User: The target is the sulfurtransferase TusA from Eubacteriales.

Target sequence: MAEFNLNCKGLQCPGPIMQVFKTAKEAQPGDIIHVKVTDRGFAKDIQAWCKKTGNEMLELVESETEIYAKILRK

Starting minibinder: DESFIMRVFRELKRRAGKNFEKMSDATIFEELKKILREFYREEHGKEISDSEAEETAEFFLDLLLENFDNFFFNQ

Model: All structures and outcomes here come from computed predictions of the interface, not from measurements.

User: What happens when the binder takes Asp1Trp, Leu63Trp and Phe68Leu?

Model: Predicted binding is far weaker, so the starting design remains the incumbent. In that design, Asp1 forms a salt bridge with target Lys44, Leu63 rests against target Phe21 and Trp49, and Phe68 meets target Trp49 and Lys52. The variant cannot be placed reliably, so its contacts are unknown.

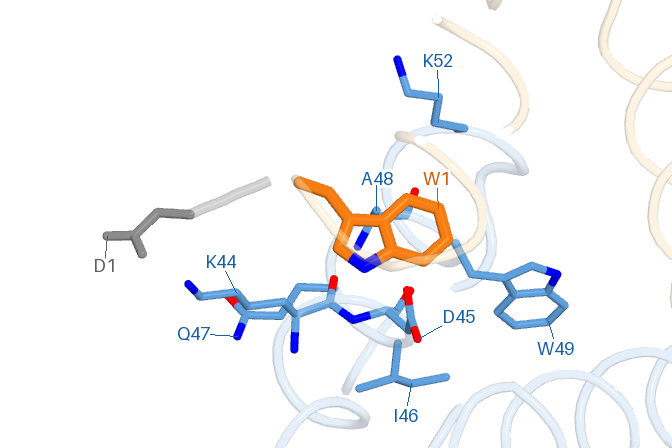
Asp1Trp is overlaid on the earlier pose near target Lys44 and Asp45, with the old side chain gray, the new one orange and target residues blue. Here and below, any dashes link polar atoms that lie close in one sampled model; a bond that most other predictions lack is treated as absent in the text.

User: What about Ile5Tyr with Asp62Ile?

Model: This pair is much less likely to bind, by the model, and is dropped. Binder Ile5 sits against target Ile17 and Asp45, while binder Asp62 touches target Phe21 and pairs with Lys25. No trustworthy pose emerges, but crowding by tyrosine and loss of the salt bridge are both plausible costs.

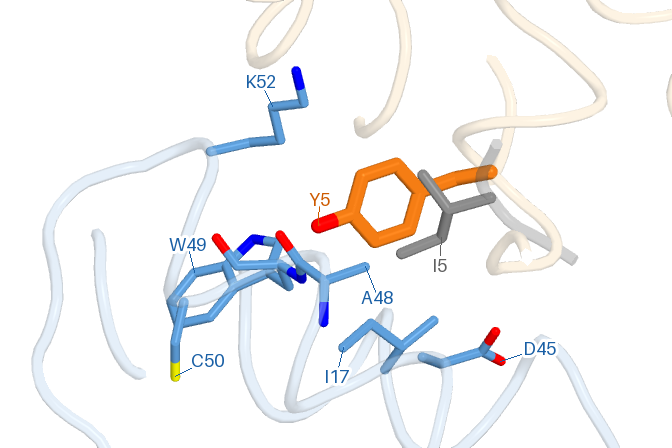
Ile5Tyr is shown among target Ile17, Asp45, Ala48 and Trp49.

User: How do Ile5Leu, Asn67Tyr and Asn70Pro fare?

Model: They are predicted to strengthen binding, making this the incumbent. Leu5 keeps the backbone hydrogen bond to target Asp45, but its packing moves from Ile17 and Asp45 to target Trp49. In a binder loop, Tyr67 retains target Thr53 and also reaches Phe21. Position 70 makes no lasting contact either way. Covering the target's aromatic rings may outweigh the loss of binder Glu66's salt bridge to target Lys25 and binder Phe71's contact with target Lys52.

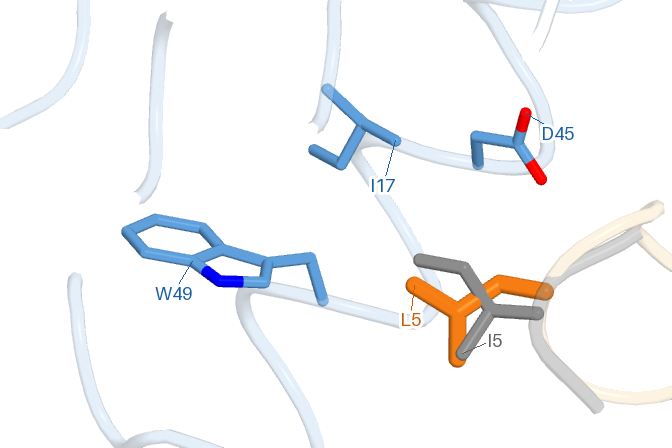
Ile5Leu appears beside target Ile17, Asp45 and Trp49.

User: And Leu5Glu with Phe59Met?

Model: Modelled binding weakens sharply, and neither is kept. Leu5 lies against target Trp49, and Phe59, in the binder's third helix, covers target Ile17, Met18 and Phe21. The variant has no dependable pose. A carboxylate near target Asp45 could be repelled, and methionine may cover the nonpolar patch less well than a ring.

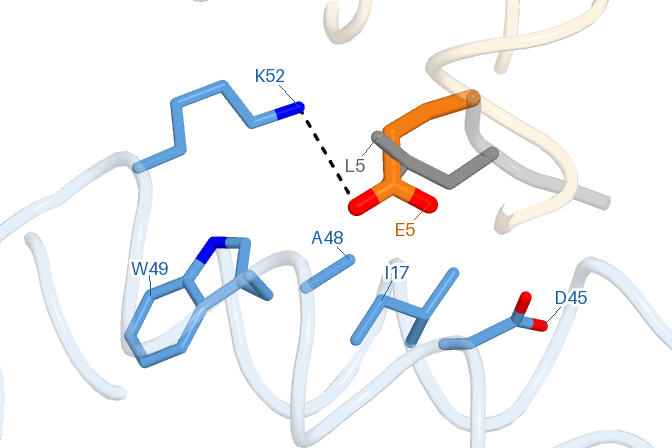
Leu5Glu is drawn with target Ile17, Asp45 and Trp49.

User: What comes of Asp1Asn, Phe59Ser and Phe60Tyr?

Model: The model makes binding much less likely, so the incumbent stands. Asparagine lacks the charge that pairs with target Lys44, serine lacks Phe59's broad nonpolar face, and tyrosine adds a hydroxyl where Phe60 grazes target Pro14. Without a credible pose, these remain possible reasons.

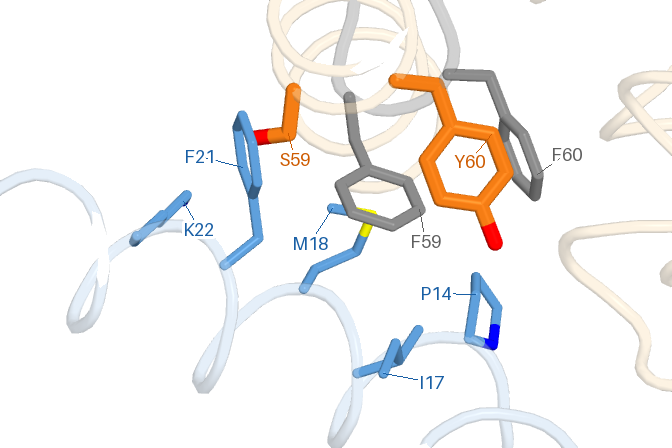
Phe59Ser and Phe60Tyr are shown near target Pro14, Ile17, Met18 and Phe21.

User: What does Lys46Ala do alone?

Model: It is predicted to weaken binding greatly, so lysine stays. This binder loop residue only brushes target Gln12, and alanine makes no stable contact. Binder Tyr67 also loses target Phe21, but these small changes hardly explain so large an effect.

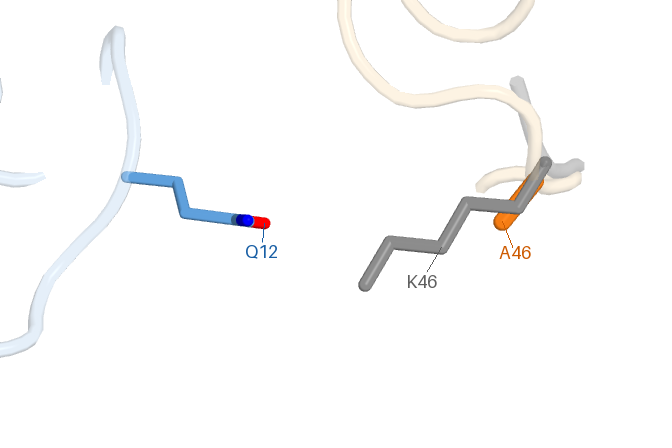
Lys46Ala appears next to target Gln12.

User: How about Asp1Ser and Thr56Ala?

Model: Predicted binding is stronger, and both carry forward. Ser1 replaces the salt bridge to target Lys44 with hydrogen bonding, partly through backbone. Ala56 touches target Met18, as threonine did. Elsewhere, binder Tyr40 gains a hydrogen bond to target Gln12, and binder Phe60 settles onto target Pro14. Small, helix-friendly alanine may allow a closer fit, though the trial does not separate the mutations.

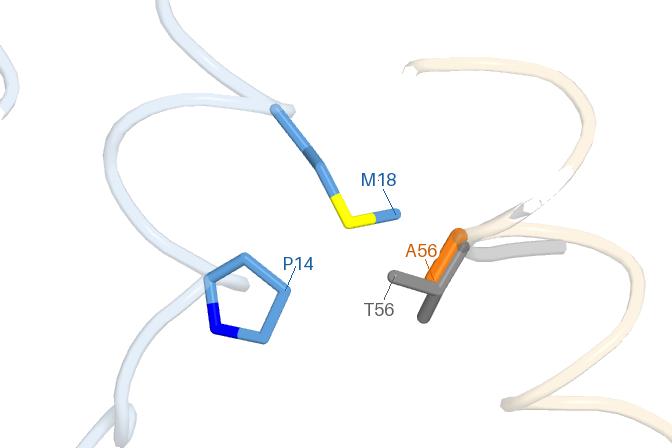
Thr56Ala is shown with target Pro14 and Met18.

User: What follows from Leu5Phe and Asp62Ala?

Model: Binding is expected to be far weaker, and the pair is discarded. Phe5 preserves the contacts with target Asp45 and Trp49 and adds Ala48. Ala62 still touches target Phe21 but cannot pair with Lys25. The missing salt bridge, or a ring too bulky for its site, could be responsible.

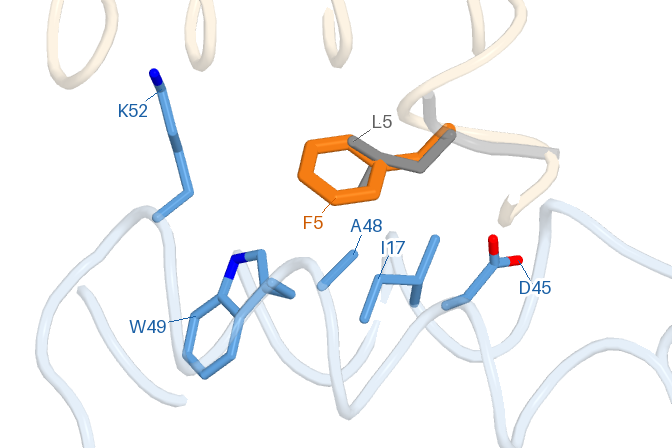
Leu5Phe is drawn among target Asp45, Ala48 and Trp49.

User: And Glu55Trp, Phe60Ile and Tyr67Thr?

Model: By the model, this variant is far less likely to bind, leaving the incumbent unchanged. Glu55 lies against target Met18, Phe60 against target Pro14, and Tyr67 against target Phe21, Lys52 and Thr53. Their replacements cannot be positioned with confidence, but trading rings for shorter, branched side chains may remove useful packing.

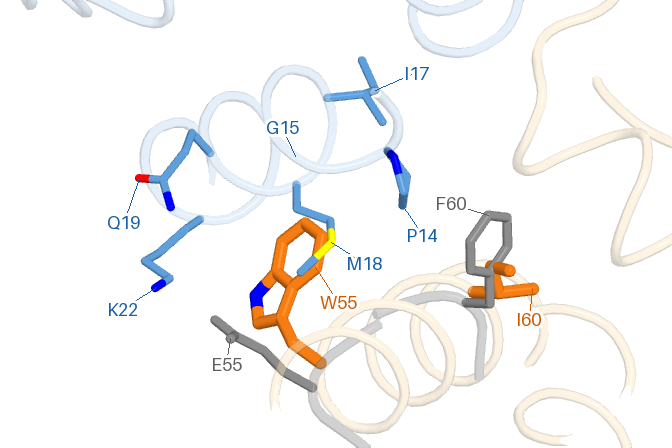
Glu55Trp and Phe60Ile are overlaid on the earlier pose near target Pro14, Met18 and Lys22.

User: What is the effect of Leu36Val?

Model: It strengthens predicted binding and joins the incumbent. Neither side chain, in the binder's second helix, consistently touches the target, so contacts do not explain the gain. An adjustment within the binder's fold is one possibility.

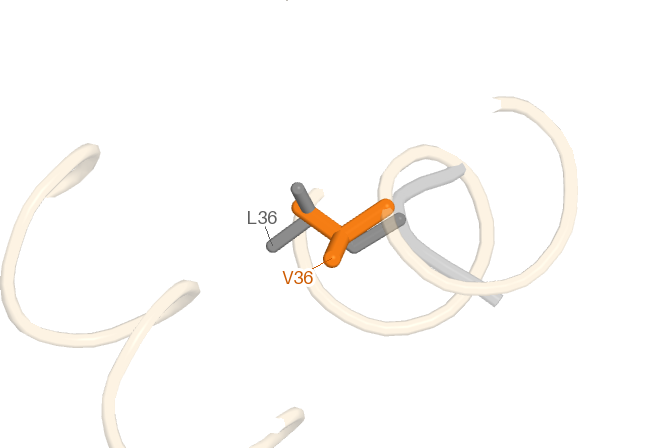
Leu36Val is shown with no target residue close enough to draw.

User: How do Glu54Asp, Asp62Glu and Phe73Tyr compare?

Model: The model finds binding more likely, so all three are kept. Glu62 retains the contact with target Phe21 and the salt bridge to Lys25, perhaps more comfortably with its longer reach. Positions 54 and 73 stay off the interface. Binder Leu5 gains target Ala48, and binder Pro70 gains packing and a backbone hydrogen bond with target Lys52. Meanwhile, binder Tyr67 and Phe68 release target Phe21 and Lys52, respectively. No single mutation can be credited.

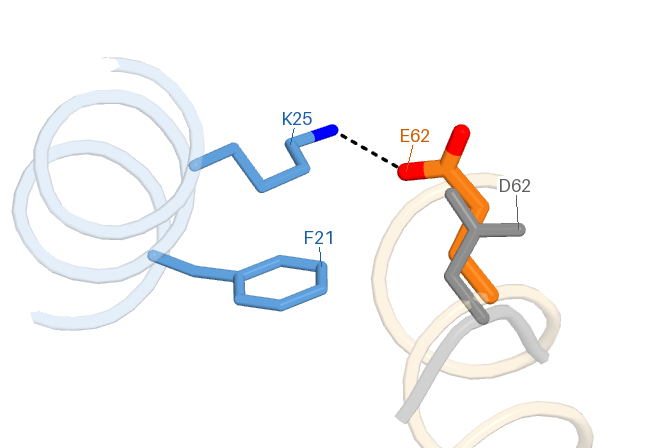
Asp62Glu appears beside target Phe21 and Lys25.

User: What about Lys34Pro, Glu55Ala and Tyr73Phe?

Model: Predicted binding is weaker, and the incumbent holds. Ala55 only skims target Met18, where glutamate packed, while positions 34 and 73 remain out of contact. Binder Pro70 and Phe71 lose target Lys52, although binder Tyr67 and Phe68 recover their earlier partners. Proline may also distort the second helix.

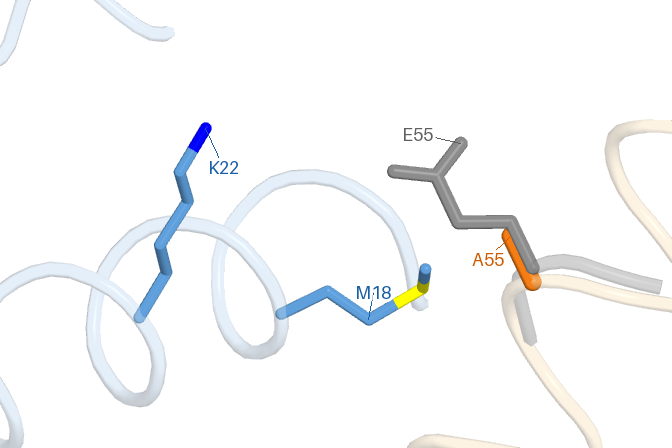
Glu55Ala is shown near target Met18 and Lys22.

User: And Glu38Asp by itself?

Model: This mutation is predicted to weaken binding and is not retained. Neither residue engages the target, and binder Met6 actually gains target Ala48, so the contacts offer no explanation. Aspartate's lower helix propensity might matter.

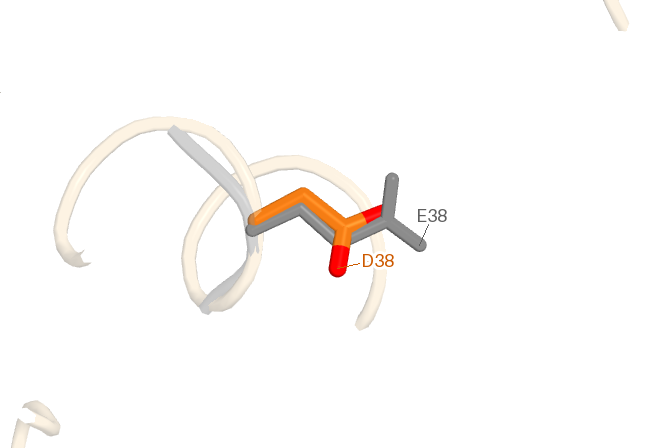
Glu38Asp is drawn without any target residue in range.

User: What happens with Glu11Arg, Lys18Glu and Asp50Glu?

Model: Computed binding is much weaker, so none is adopted. These positions lack persistent target contacts before and after, suggesting an indirect effect. Binder Leu5 trades target Ala48 for Ile17 and Asp45, binder Met6 loses target Lys52, and binder Tyr40 exchanges its hydrogen bond to target Gln12 for contact with Pro14.

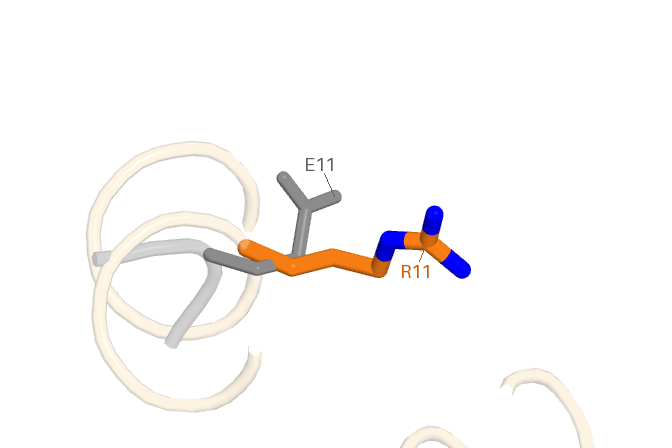
Glu11Arg appears with no target residue near enough to show.

User: How does the trial of Glu55Tyr, Leu63Tyr and Phe71Asn turn out?

Model: The variant is much less likely to bind, by the model, and is set aside. Tyr55 still meets target Met18, and Tyr63 adds target Lys52 to Phe21 and Trp49. Asn71, however, gives up the ring's contacts with target Lys52 and Thr53. Binder Tyr67 and Phe68 regain contacts, but binder Leu5 loses target Ala48, and target Lys52 loses binder Met6 and its hydrogen bond with Pro70. These losses may outweigh the gains.

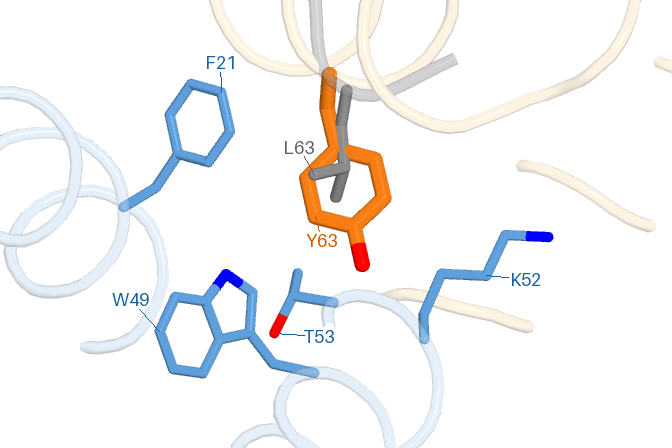
Leu63Tyr is shown among target Phe21, Trp49, Lys52 and Thr53.

User: What of Leu5Ile, Tyr40Val and Glu55Ser?

Model: Together they greatly weaken predicted binding, and the incumbent stays. Ile5 keeps the backbone hydrogen bond but leans on target Asp45 instead of Ala48 and Trp49. Val40 loses the hydrogen bond to target Gln12 and only grazes Cys13 and Pro14, while Ser55 scarcely reaches target Met18. Binder Met6 and Leu63 also lose their packing, suggesting a looser interface even though binder Phe68 regains target Lys52.

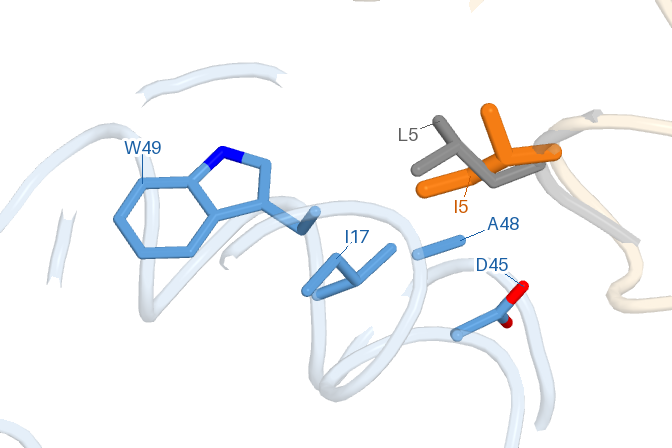
Leu5Ile appears with target Ile17, Asp45, Ala48 and Trp49.

User: And Glu38Asp combined with Glu43Phe?

Model: Predicted binding is far weaker, so both are dropped. Position 38 stays out of contact, while Phe43, unlike glutamate, reaches target Gln12, and the pose shifts. Binder Arg7 pairs with target Asp39, and binder Tyr40 and His44 gain target Pro14 and Leu11, respectively. However, binder Ser3 loses target Asp45, and binder Leu5 loses target Ala48 and Trp49, possibly a poor exchange. Glu38Asp was unfavorable alone, so Phe43 cannot take all the blame.

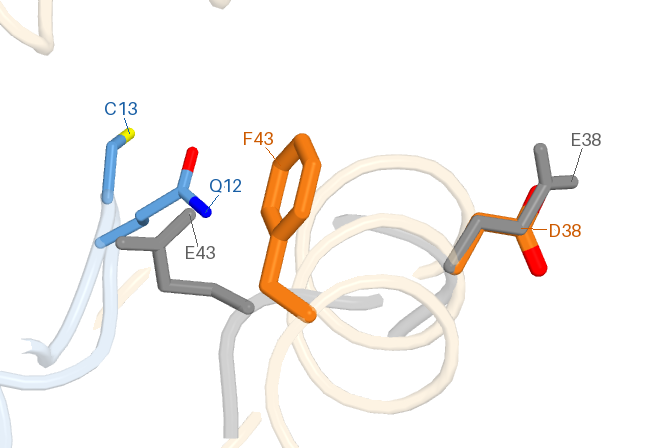
Glu43Phe and Glu38Asp are shown with target Gln12 and Cys13, with the old binder overlaid on the new pose.

User: Which design is best overall?

Model: The incumbent, which is predicted to bind far more strongly than the start and has a confidently modelled interface. It carries Asp1Ser, Ile5Leu, Leu36Val, Glu54Asp, Thr56Ala, Asp62Glu, Asn67Tyr, Asn70Pro and Phe73Tyr.

Final sequence: SESFLMRVFRELKRRAGKNFEKMSDATIFEELKKIVREFYREEHGKEISDSEADEAAEFFLELLLEYFDPFFYNQ

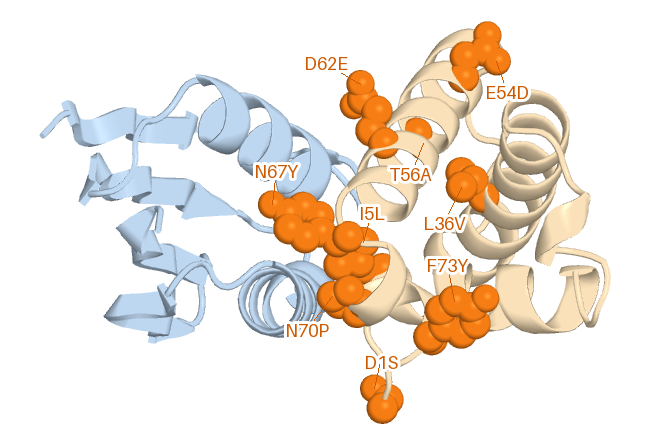
The whole final complex shows the target in pale blue, the binder in pale orange and side chains that differ from the start as orange spheres.

User: What does this target want from a binder?

Model: The predictions favor nonpolar cover for target Pro14, Ile17, Met18, Phe21 and Trp49, supplied by binder rings at 4, 59 and 60, leucines at 5 and 63, and a small alanine at 56. Binder Met6, Tyr67, Pro70 and Phe71 extend that cover over target Lys52 and Thr53.

Around this, they favor polar partners: backbone hydrogen bonds from binder positions 4 and 5 to target Asp45, an acid at 62 for target Lys25, serine at 1 for target Lys44, and binder Tyr40, His44 and Lys46 for the target's Gln12 and Cys13 loop.

Single mutations support valine at binder position 36, glutamate at 38 and lysine at 46. Combined mutations argue, less conclusively, against rings or an acid at 5, rings at 63, losing the charge at 62, and replacing Glu55, Phe59 or Phe71.